# Editing an antibody against the RelE toxin

A single lysine, set on a target loop and surrounded by side chains from both antibody chains, is the most distinctive residue of this site. It belongs to the addiction module toxin RelE from an unclassified Microgenomates group organism. The binder is an antibody Fv. All structures and outcomes here are computed from models of the complex rather than measured.

Target sequence: MASYLVRIPRSVEKHLNKIPLPVQNRLLTALDKLNQDPSLGFKLKGKLAKYHKYRVGDYRILYAFDTKTKTIEILAIEHRQGVYK

Starting Fv: VH: QVQLQESGPGLVKPSETLSLTCTVSGGSISGFLILVGWIRQPPGKGLEWIGSILPGADIFYNPSLKSRVTISVDTSKNQFSLKMNSMTAADTAVYYCARERVHLGDDDGDDDDSTFEYWGQGTLVTVSS VL: QSALTQPPSVSGAPGQRVAISCTGSSANTLGSNYVHWYQQLPRTAPKLLIYGGNKRPSGVPDRFSGSQSGTSASLVITGLQPEDEADYFCQSDEGDKPISVFGTGTKVTVL

Modelled complex:
Amino acid sequence: MASYLVRIPRSVEKHLNKIPLPVQNRLLTALDKLNQDPSLGFKLKGKLAKYHKYRVGDYRILYAFDTKTKTIEILAIEHRQGVYK
Amino acid sequence: QVQLQESGPGLVKPSETLSLTCTVSGGSISGFLILVGWIRQPPGKGLEWIGSILPGADIFYNPSLKSRVTISVDTSKNQFSLKMNSMTAADTAVYYCARERVHLGDDDGDDDDSTFEYWGQGTLVTVSS
Amino acid sequence: QSALTQPPSVSGAPGQRVAISCTGSSANTLGSNYVHWYQQLPRTAPKLLIYGGNKRPSGVPDRFSGSQSGTSASLVITGLQPEDEADYFCQSDEGDKPISVFGTGTKVTVL
């Protein structure tokens, strides 16, 4: 399968850099997995139905992807209890 | 602390357009997974969801109102608005703006949805000839 | 109409237990959707009371509890107090649609 172009906004990257390094490395590994197959996450429901979540321990990677353009937009990386900030 | 405040006219003539603005302070409406919306309550009656907006993405409307409702956002002012055309006496209600809190399930298969956690005080809109 | 059905009113004496049901219709069953509950004191905005079927936000007393089966949900108030006299609304999504639906509302009267 062709790899997807993963876009990580500056604000998400800044937040990721504040996460403890061991967890940060697991999140980067997860992003590599999503790069190869974004269908690995689970589709959200309701008003958020076009987005997906991917679990990494107590964190969630929230993203959307487009199979036609082969792009992934990373929308947030959050602790499961702190989806917003 | 997030606070919401409705503003707009309290009296609207029949057939005219209602225009309300909600100003948000103490928190942003310009971020991912932040939903804002409008709910109304006719005097002595229940709550009716009007619509919600995920700024920069999608707008969702109550199907029964969709033909005459427009919700919009001005992220530079941290505001969002409601326009409702063709007002009638049946539209007399307290109008609330709200910011929604997203709840993601812990596991796959768990429900993901949102609740209306931050509410404005409400503004009574009377439709009267 | 896809509104969630609630009894119009329930009442109890101080210290008693009251329960409020919230049921879907054949067109809008609760399914796997979580039910949320709001308390509305007189002349105030609604306040989130229970979310995710059974979870309490910080500051909500533990005498308020929620439960949910696949076809209905219930809000229970134990140790009923005079300040619990209010309107209570359930809320859920309509099926898998991006549509929020409130219940018809229940007035709780403390005798």
């Amino acid at each position: 399968m062709a790899s997807y172009l993963v876009r990580i906004p500056r604000s998400v990257e800044k937040h990721l850099n504040k996460i403890p390094l061991p967890v940060q490395n697991r999140l980067l590994t997860a992003l590599d997995k999503l790069n190869q197959d974004p269908s690995l996450g689970f589709k959200l429901k309701g008003k958020l139905a076009k987005y997906h979540k991917y679990r990494v321990g107590d964190y969630r990677i929230l993203y959307a992807f487009d199979t036609k353009t082969k792009t992934i937009e990373i929308l947030a990386i959050e602790h499961r209890q702190g989806v917003y900030k | 602390q997030v606070q919401l405040q409705e503003s707009g006219p309290g009296l609207v003539k029949p057939s005219e357009t209602l225009s309300l603005t909600c100003t948000v302070s103490g928190g942003s409406i310009s971020g991912f997974l932040i939903l804002v919306g409008w709910i109304r309550q006719p005097p002595g009656k229940g709550l009716e969801w009007i619509g919600s907006i995920l700024p920069g993405a999608d707008i969702f409307y109550n199907p029964s109102l969709k033909s005459r409702v427009t919700i919009s956002v001005d992220t530079s002012k941290n505001q969002f608005s409601l326009k409702m055309n063709s007002m009638t006496a049946a539209d007399t209600a307290v109008y609330y703006c709200a910011r929604e809190r997203v709840h993601l399930g812990d596991d796959d298969g768990d429900d993901d949805d949102s609740t209306f956690e931050y509410w404005g005080q409400g503004t009574l809109v009377t439709v009267s000839s | 109409q896809s509104a969630l059905t609630q009894p119009p009113s329930v009442s109890g004496a101080p210290g008693q237990r009251v329960a409020i049901s919230c049921t879907g219709s054949s067109a809008n069953t609760l399914g796997s959707n979580y039910v949320h509950w709001y308390q509305q004191l007189p002349r105030t905005a609604p306040k989130l009371l229970i979310y995710g079927g059974n979870k309490r936000p910080s500051g909500v007393p533990d005498r308020f509890s929620g439960s949910q089966s696949g076809t209905s949900a219930s809000l229970v108030i134990t140790g009923l107090q005079p300040e619990d006299e209010a309107d209570y609304f359930c809320q859920s999504d309509e099926g898998d649609k991006p549509i929020s639906v409130f219940g018809t509302g229940t007035k709780v009267t403390v005798l």

Binder residues are marked HC (heavy chain) or LC (light chain) and numbered sequentially along each chain. Unmarked residues are the target's, and the central lysine is Lys47. Around it lie more lysines, arginines and a hydrophobic patch that includes Leu48, Tyr51 and Leu75. Each step is compared with the working design, the best so far.

## Step 1: HC Glu100Pro

HC Glu100Pro, in CDR-H3, ranks lower. The glutamate forms a salt bridge with Lys47, whereas proline makes no lasting contact. The binder shifts, and HC Ser52 loses its hydrogen bond to the same lysine. Both the missing charge and proline's rigid backbone could contribute.

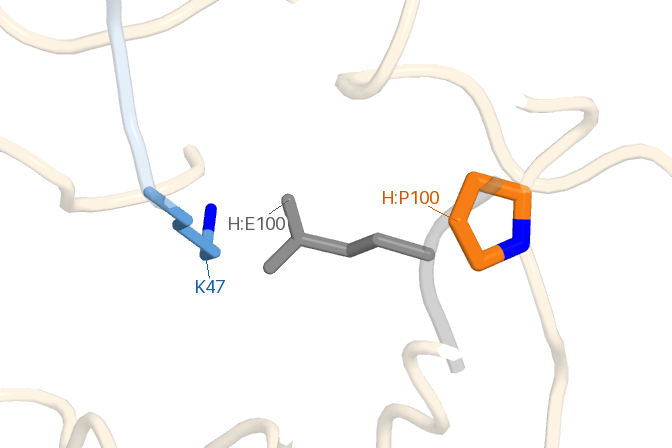
HC Glu100Pro beside Lys47, with the old side chain gray, the new one orange and target residues blue. Here and below, any dashes link polar atoms that lie close in one sampled model; the discussion ignores those that don't recur across predictions.

## Step 2: HC Asp58Tyr and LC Pro98Asp

Together, HC Asp58Tyr in CDR-H2 and LC Pro98Asp in CDR-L3 weaken the modelled interaction. The tyrosine trades a salt bridge with Lys50 for contact with Tyr51. LC Pro98 rests against Lys47, but its replacement only grazes it, so a nearby negative charge does not guarantee a salt bridge.

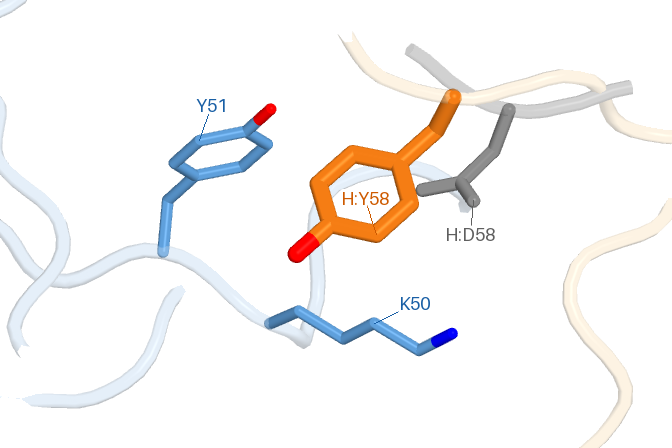
HC Asp58Tyr with Lys50 and Tyr51.

## Step 3: HC Leu35Glu and HC Asp108Leu

The calculation strongly disfavors HC Leu35Glu in CDR-H1 with HC Asp108Leu in CDR-H3. The original residues lie against Lys47 and Phe42, respectively. The edited binder has no reliable predicted placement, so there are no new contacts to explain the drop. Burying a charge where leucine sat is one possible cost.

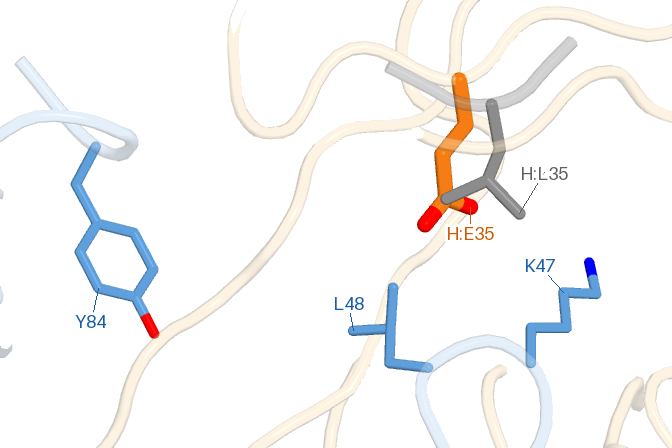
HC Leu35Glu with Lys47, Leu48 and Tyr84.

## Step 4: HC Ile34Thr and LC Ser100Gly

HC Ile34Thr in CDR-H1, paired with LC Ser100Gly in CDR-L3, ranks lower. Neither side chain at HC 34 holds a contact with the target. Glycine removes the LC hydroxyl that hydrogen-bonds to Lys47, and the bond from HC Ser52 goes too, probably leaving the lysine's charged tip less well satisfied.

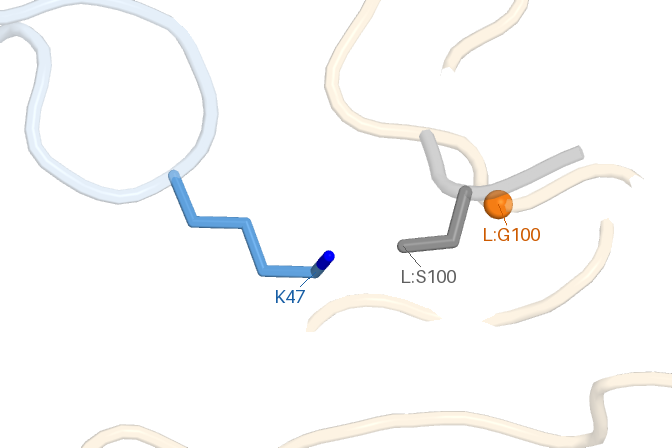
LC Ser100Gly beside Lys47.

## Step 5: HC Phe32Thr and HC Phe60Gly

With HC Phe32Thr in CDR-H1 and HC Phe60Gly in CDR-H2, the modelled interaction gets weaker. Threonine hydrogen-bonds to Glu78, replacing a ring that covers Tyr51, Leu62, Leu75 and Ala76. Glycine removes the ring beside Lys47, which also loses contact with HC Leu35 and framework residue HC Trp49. Either loss of nonpolar surface could matter.

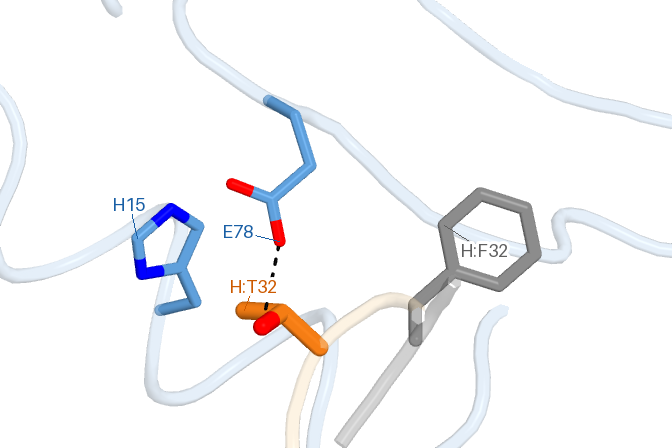
HC Phe32Thr with His15 and Glu78, the old binder overlaid on the new pose.

## Step 6: HC Phe60Leu and HC Asp106Glu

HC Phe60Leu and the CDR-H3 edit HC Asp106Glu leave the ranking about level, and neither is kept. Leucine still lies against Lys47. Glutamate preserves the Arg80 salt bridge and a backbone hydrogen bond with Arg60, while reaching Val83. Keeping each position's chemistry appears to be tolerated.

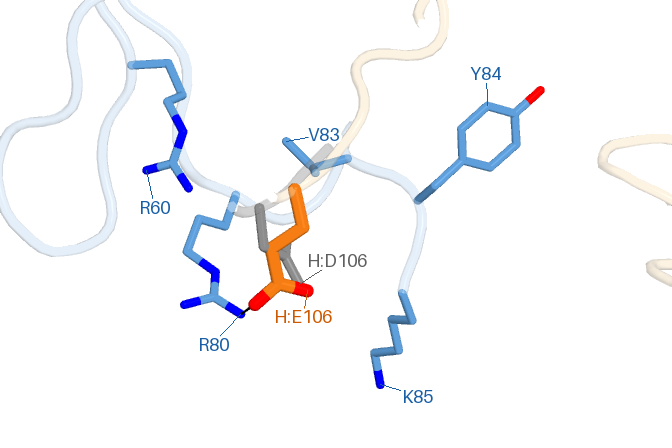
HC Asp106Glu with Arg60, Arg80, Val83, Tyr84 and Lys85.

## Step 7: HC Asp58Val and HC Asp108Ser

The pairing of HC Asp58Val and HC Asp108Ser is disfavored by the calculation. Valine cannot form the Lys50 salt bridge and only brushes that residue. Serine exchanges the Phe42 contact for a backbone hydrogen bond with Lys53. As in step 2, a lower rank accompanies the loss of HC Asp58, though again with a second edit present.

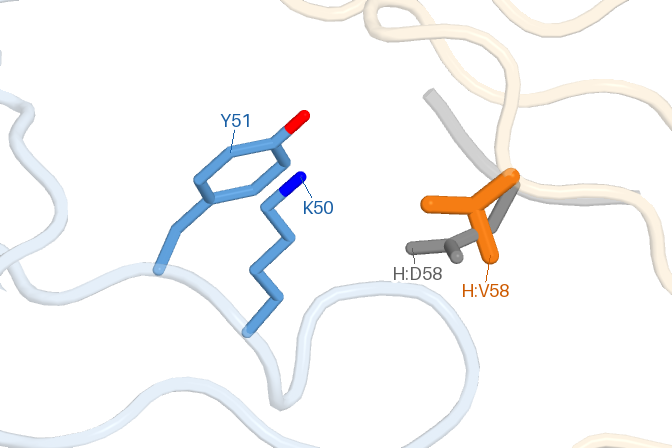
HC Asp58Val with Lys50 and Tyr51.

## Step 8: HC Ser52Tyr and HC Asp107Ile

HC Ser52Tyr in CDR-H2 plus HC Asp107Ile in CDR-H3 ranks far lower. Tyrosine touches Lys47 without the serine's hydrogen bond, and HC Trp49 loses contact with the lysine, which suggests crowding. Isoleucine gives up a salt bridge with Arg55.

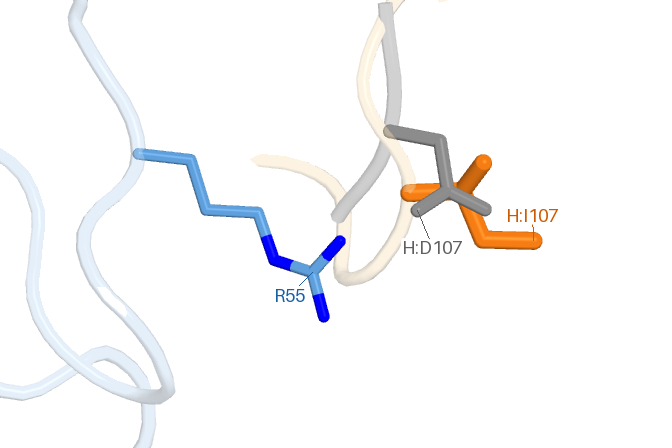
HC Asp107Ile beside Arg55.

## Step 9: HC Asp107His

On its own, HC Asp107His ranks about the same and is not carried forward. The Arg55 salt bridge gives way to glancing contacts with Lys53, Arg55 and Arg60. That bridge therefore seems dispensable, pointing suspicion in step 8 toward the tyrosine, although isoleucine could carry its own cost.

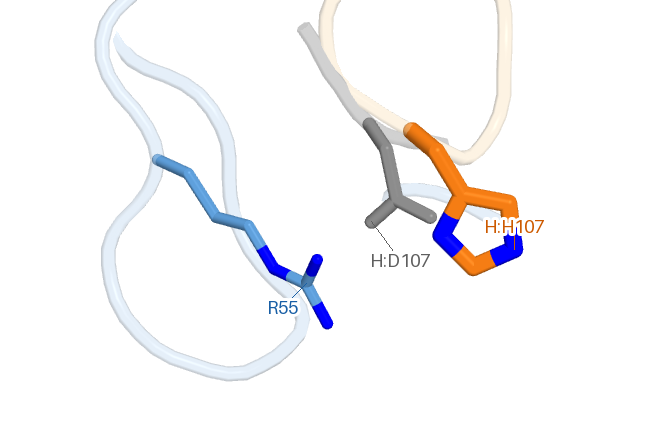
HC Asp107His beside Arg55.

## Step 10: HC Leu104Asp

HC Leu104Asp, in CDR-H3, strengthens the modelled interaction and enters the working design. Leucine nestles against Leu44, Leu62 and Val83. Aspartate instead forms salt bridges with Lys53, Arg60 and Arg80 and touches Tyr84. Matching this positive cluster apparently outweighs the lost hydrophobic contacts, even as HC Ser52 loses its hydrogen bond to Lys47.

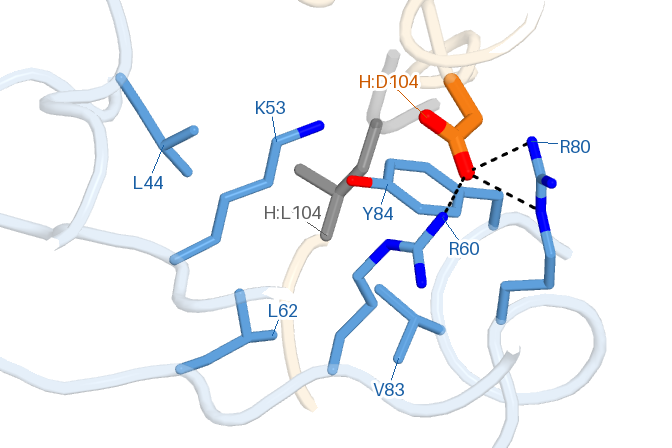
HC Leu104Asp with Leu44, Lys53, Arg60, Leu62, Arg80, Val83 and Tyr84.

## Step 11: HC Phe60Ser and HC Asp104Leu

Combining HC Phe60Ser with the reversal HC Asp104Leu lowers the rank. Leucine touches Arg60 and Leu62 but cannot replace the salt bridges, serine loses hold of Lys47, and the binder shifts. This agrees with step 10, so the serine's share is unclear.

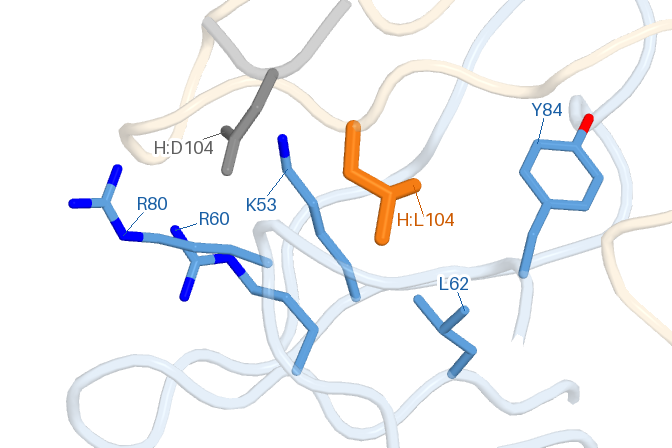
HC Asp104Leu with Lys53, Arg60, Leu62, Arg80 and Tyr84.

## Step 12: HC Phe32Ile and HC Ala57Arg

The calculation favors HC Phe32Ile with the CDR-H2 edit HC Ala57Arg, and both join the working design. Isoleucine retains contact with Ala76 and Glu78 but lets go of Leu75, Gly82 and Val83. Where alanine hardly reaches Tyr51, arginine stretches along Tyr51 and Leu75 to a salt bridge with Glu73. HC Leu33 also gains contact with Tyr51 and Leu75. Arginine's long stem and positive tip suit that surface, but neither edit is tested alone.

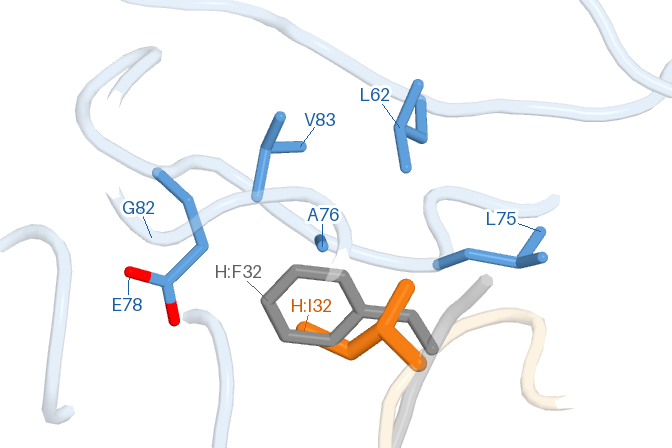
HC Phe32Ile with Leu62, Leu75, Ala76, Glu78, Gly82 and Val83.

## Step 13: HC Asp113Ser

HC Asp113Ser, in CDR-H3, makes little difference to the ranking and is set aside. The aspartate's contact with Lys45 disappears, as does the backbone hydrogen bond between HC Asp112 and Lys45. These contacts seem to contribute little here, or to be offset by HC Asp58 settling against Lys50.

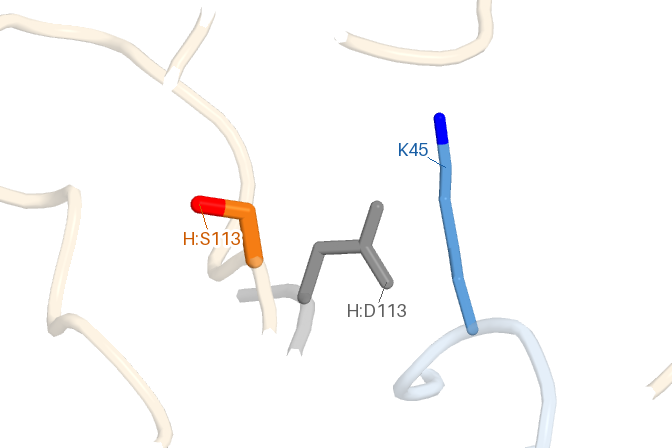
HC Asp113Ser beside Lys45.

## Step 14: HC Gly105Asn and LC Gly53Ser

HC Gly105Asn in CDR-H3 and LC Gly53Ser in CDR-L2 rank higher and are both kept. Neither position engages the target consistently, before or after. Elsewhere, HC Arg99 gains a hydrogen bond to the Lys85 backbone, while HC Asp104 loses its bridge to Lys53. The contacts do not explain the gain, though replacing glycines might steady the loops.

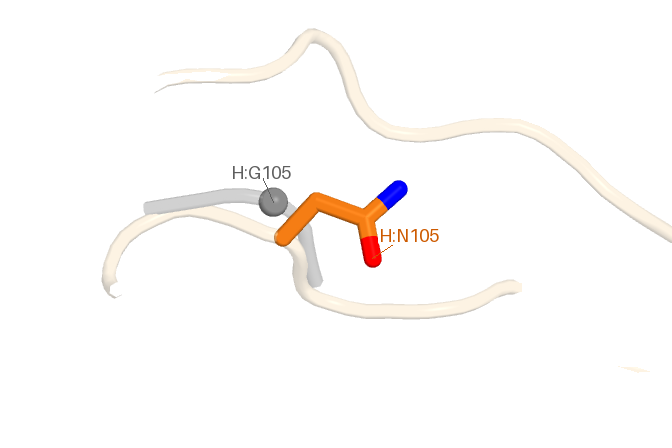
HC Gly105Asn, with no target residue close enough to draw.

## Step 15: HC Phe60Asp and HC Asp112Asn

With HC Phe60Asp and the CDR-H3 edit HC Asp112Asn, the modelled interaction gets much weaker. The new aspartate scarcely meets Lys47. HC Asp112 has a salt bridge with Lys53 and hydrogen bonds to Tyr84 and the Lys45 backbone, but asparagine only leans on Leu44. HC Asp104 also loses its bridges to Arg60 and Arg80, suggesting a wider disturbance that either edit could cause.

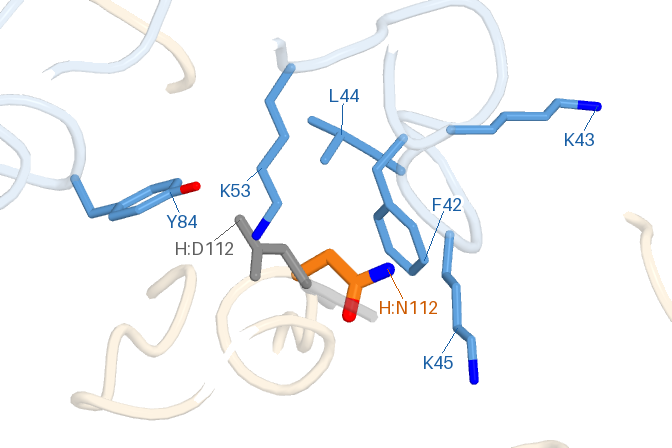
HC Asp112Asn with Phe42, Lys43, Leu44, Lys45, Lys53 and Tyr84.

## The final design

The design from step 14 is the best overall, ranking far above the start with a confidently predicted interface. It carries HC Phe32Ile, HC Ala57Arg, HC Leu104Asp, HC Gly105Asn and LC Gly53Ser.

Final Fv: VH: QVQLQESGPGLVKPSETLSLTCTVSGGSISGILILVGWIRQPPGKGLEWIGSILPGRDIFYNPSLKSRVTISVDTSKNQFSLKMNSMTAADTAVYYCARERVHDNDDDGDDDDSTFEYWGQGTLVTVSS VL: QSALTQPPSVSGAPGQRVAISCTGSSANTLGSNYVHWYQQLPRTAPKLLIYGSNKRPSGVPDRFSGSQSGTSASLVITGLQPEDEADYFCQSDEGDKPISVFGTGTKVTVL

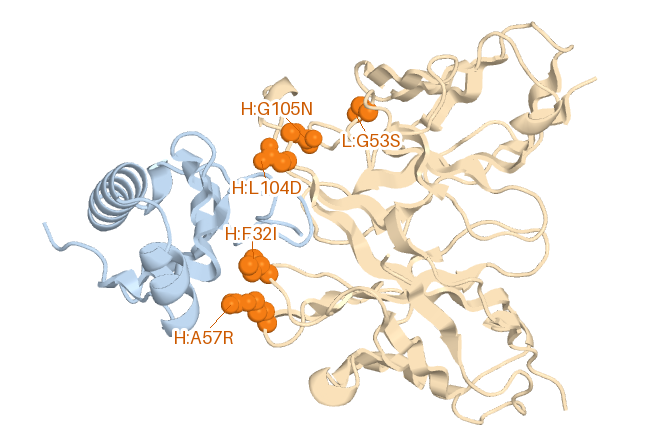
The final complex, with the target pale blue, the binder pale orange and changed side chains as orange spheres.

## What this target wants from a binder

The predictions favor enclosing Lys47, with HC Glu100 and LC Ser100 as polar partners, a small HC Ser52, and nonpolar walls from HC Leu35, HC Trp49, HC Phe60 and LC Pro98. Leucine appears acceptable at HC 60, whereas glycine, serine and aspartate there occur only in lower-ranked pairs.

They also favor acidic CDR-H3 residues facing Lys53, Arg60 and Arg80. HC Asp104 has the clearest support, and HC Asp106 and HC Asp112 serve the same cluster. HC 107 and HC 113 can each lose their charge with little predicted effect.

Across Tyr51 and Leu75, the favored arrangement combines hydrophobic HC Ile32 and HC Leu33 with HC Arg57 reaching Glu73, while HC Asp58 pairs with Lys50.

The calculations argue against proline at HC 100 and leucine at HC 104. On the less direct evidence of paired edits, they also discourage bulk at HC 52, removing the charge at HC 58 or HC 112, and putting acids in the nonpolar walls around Lys47.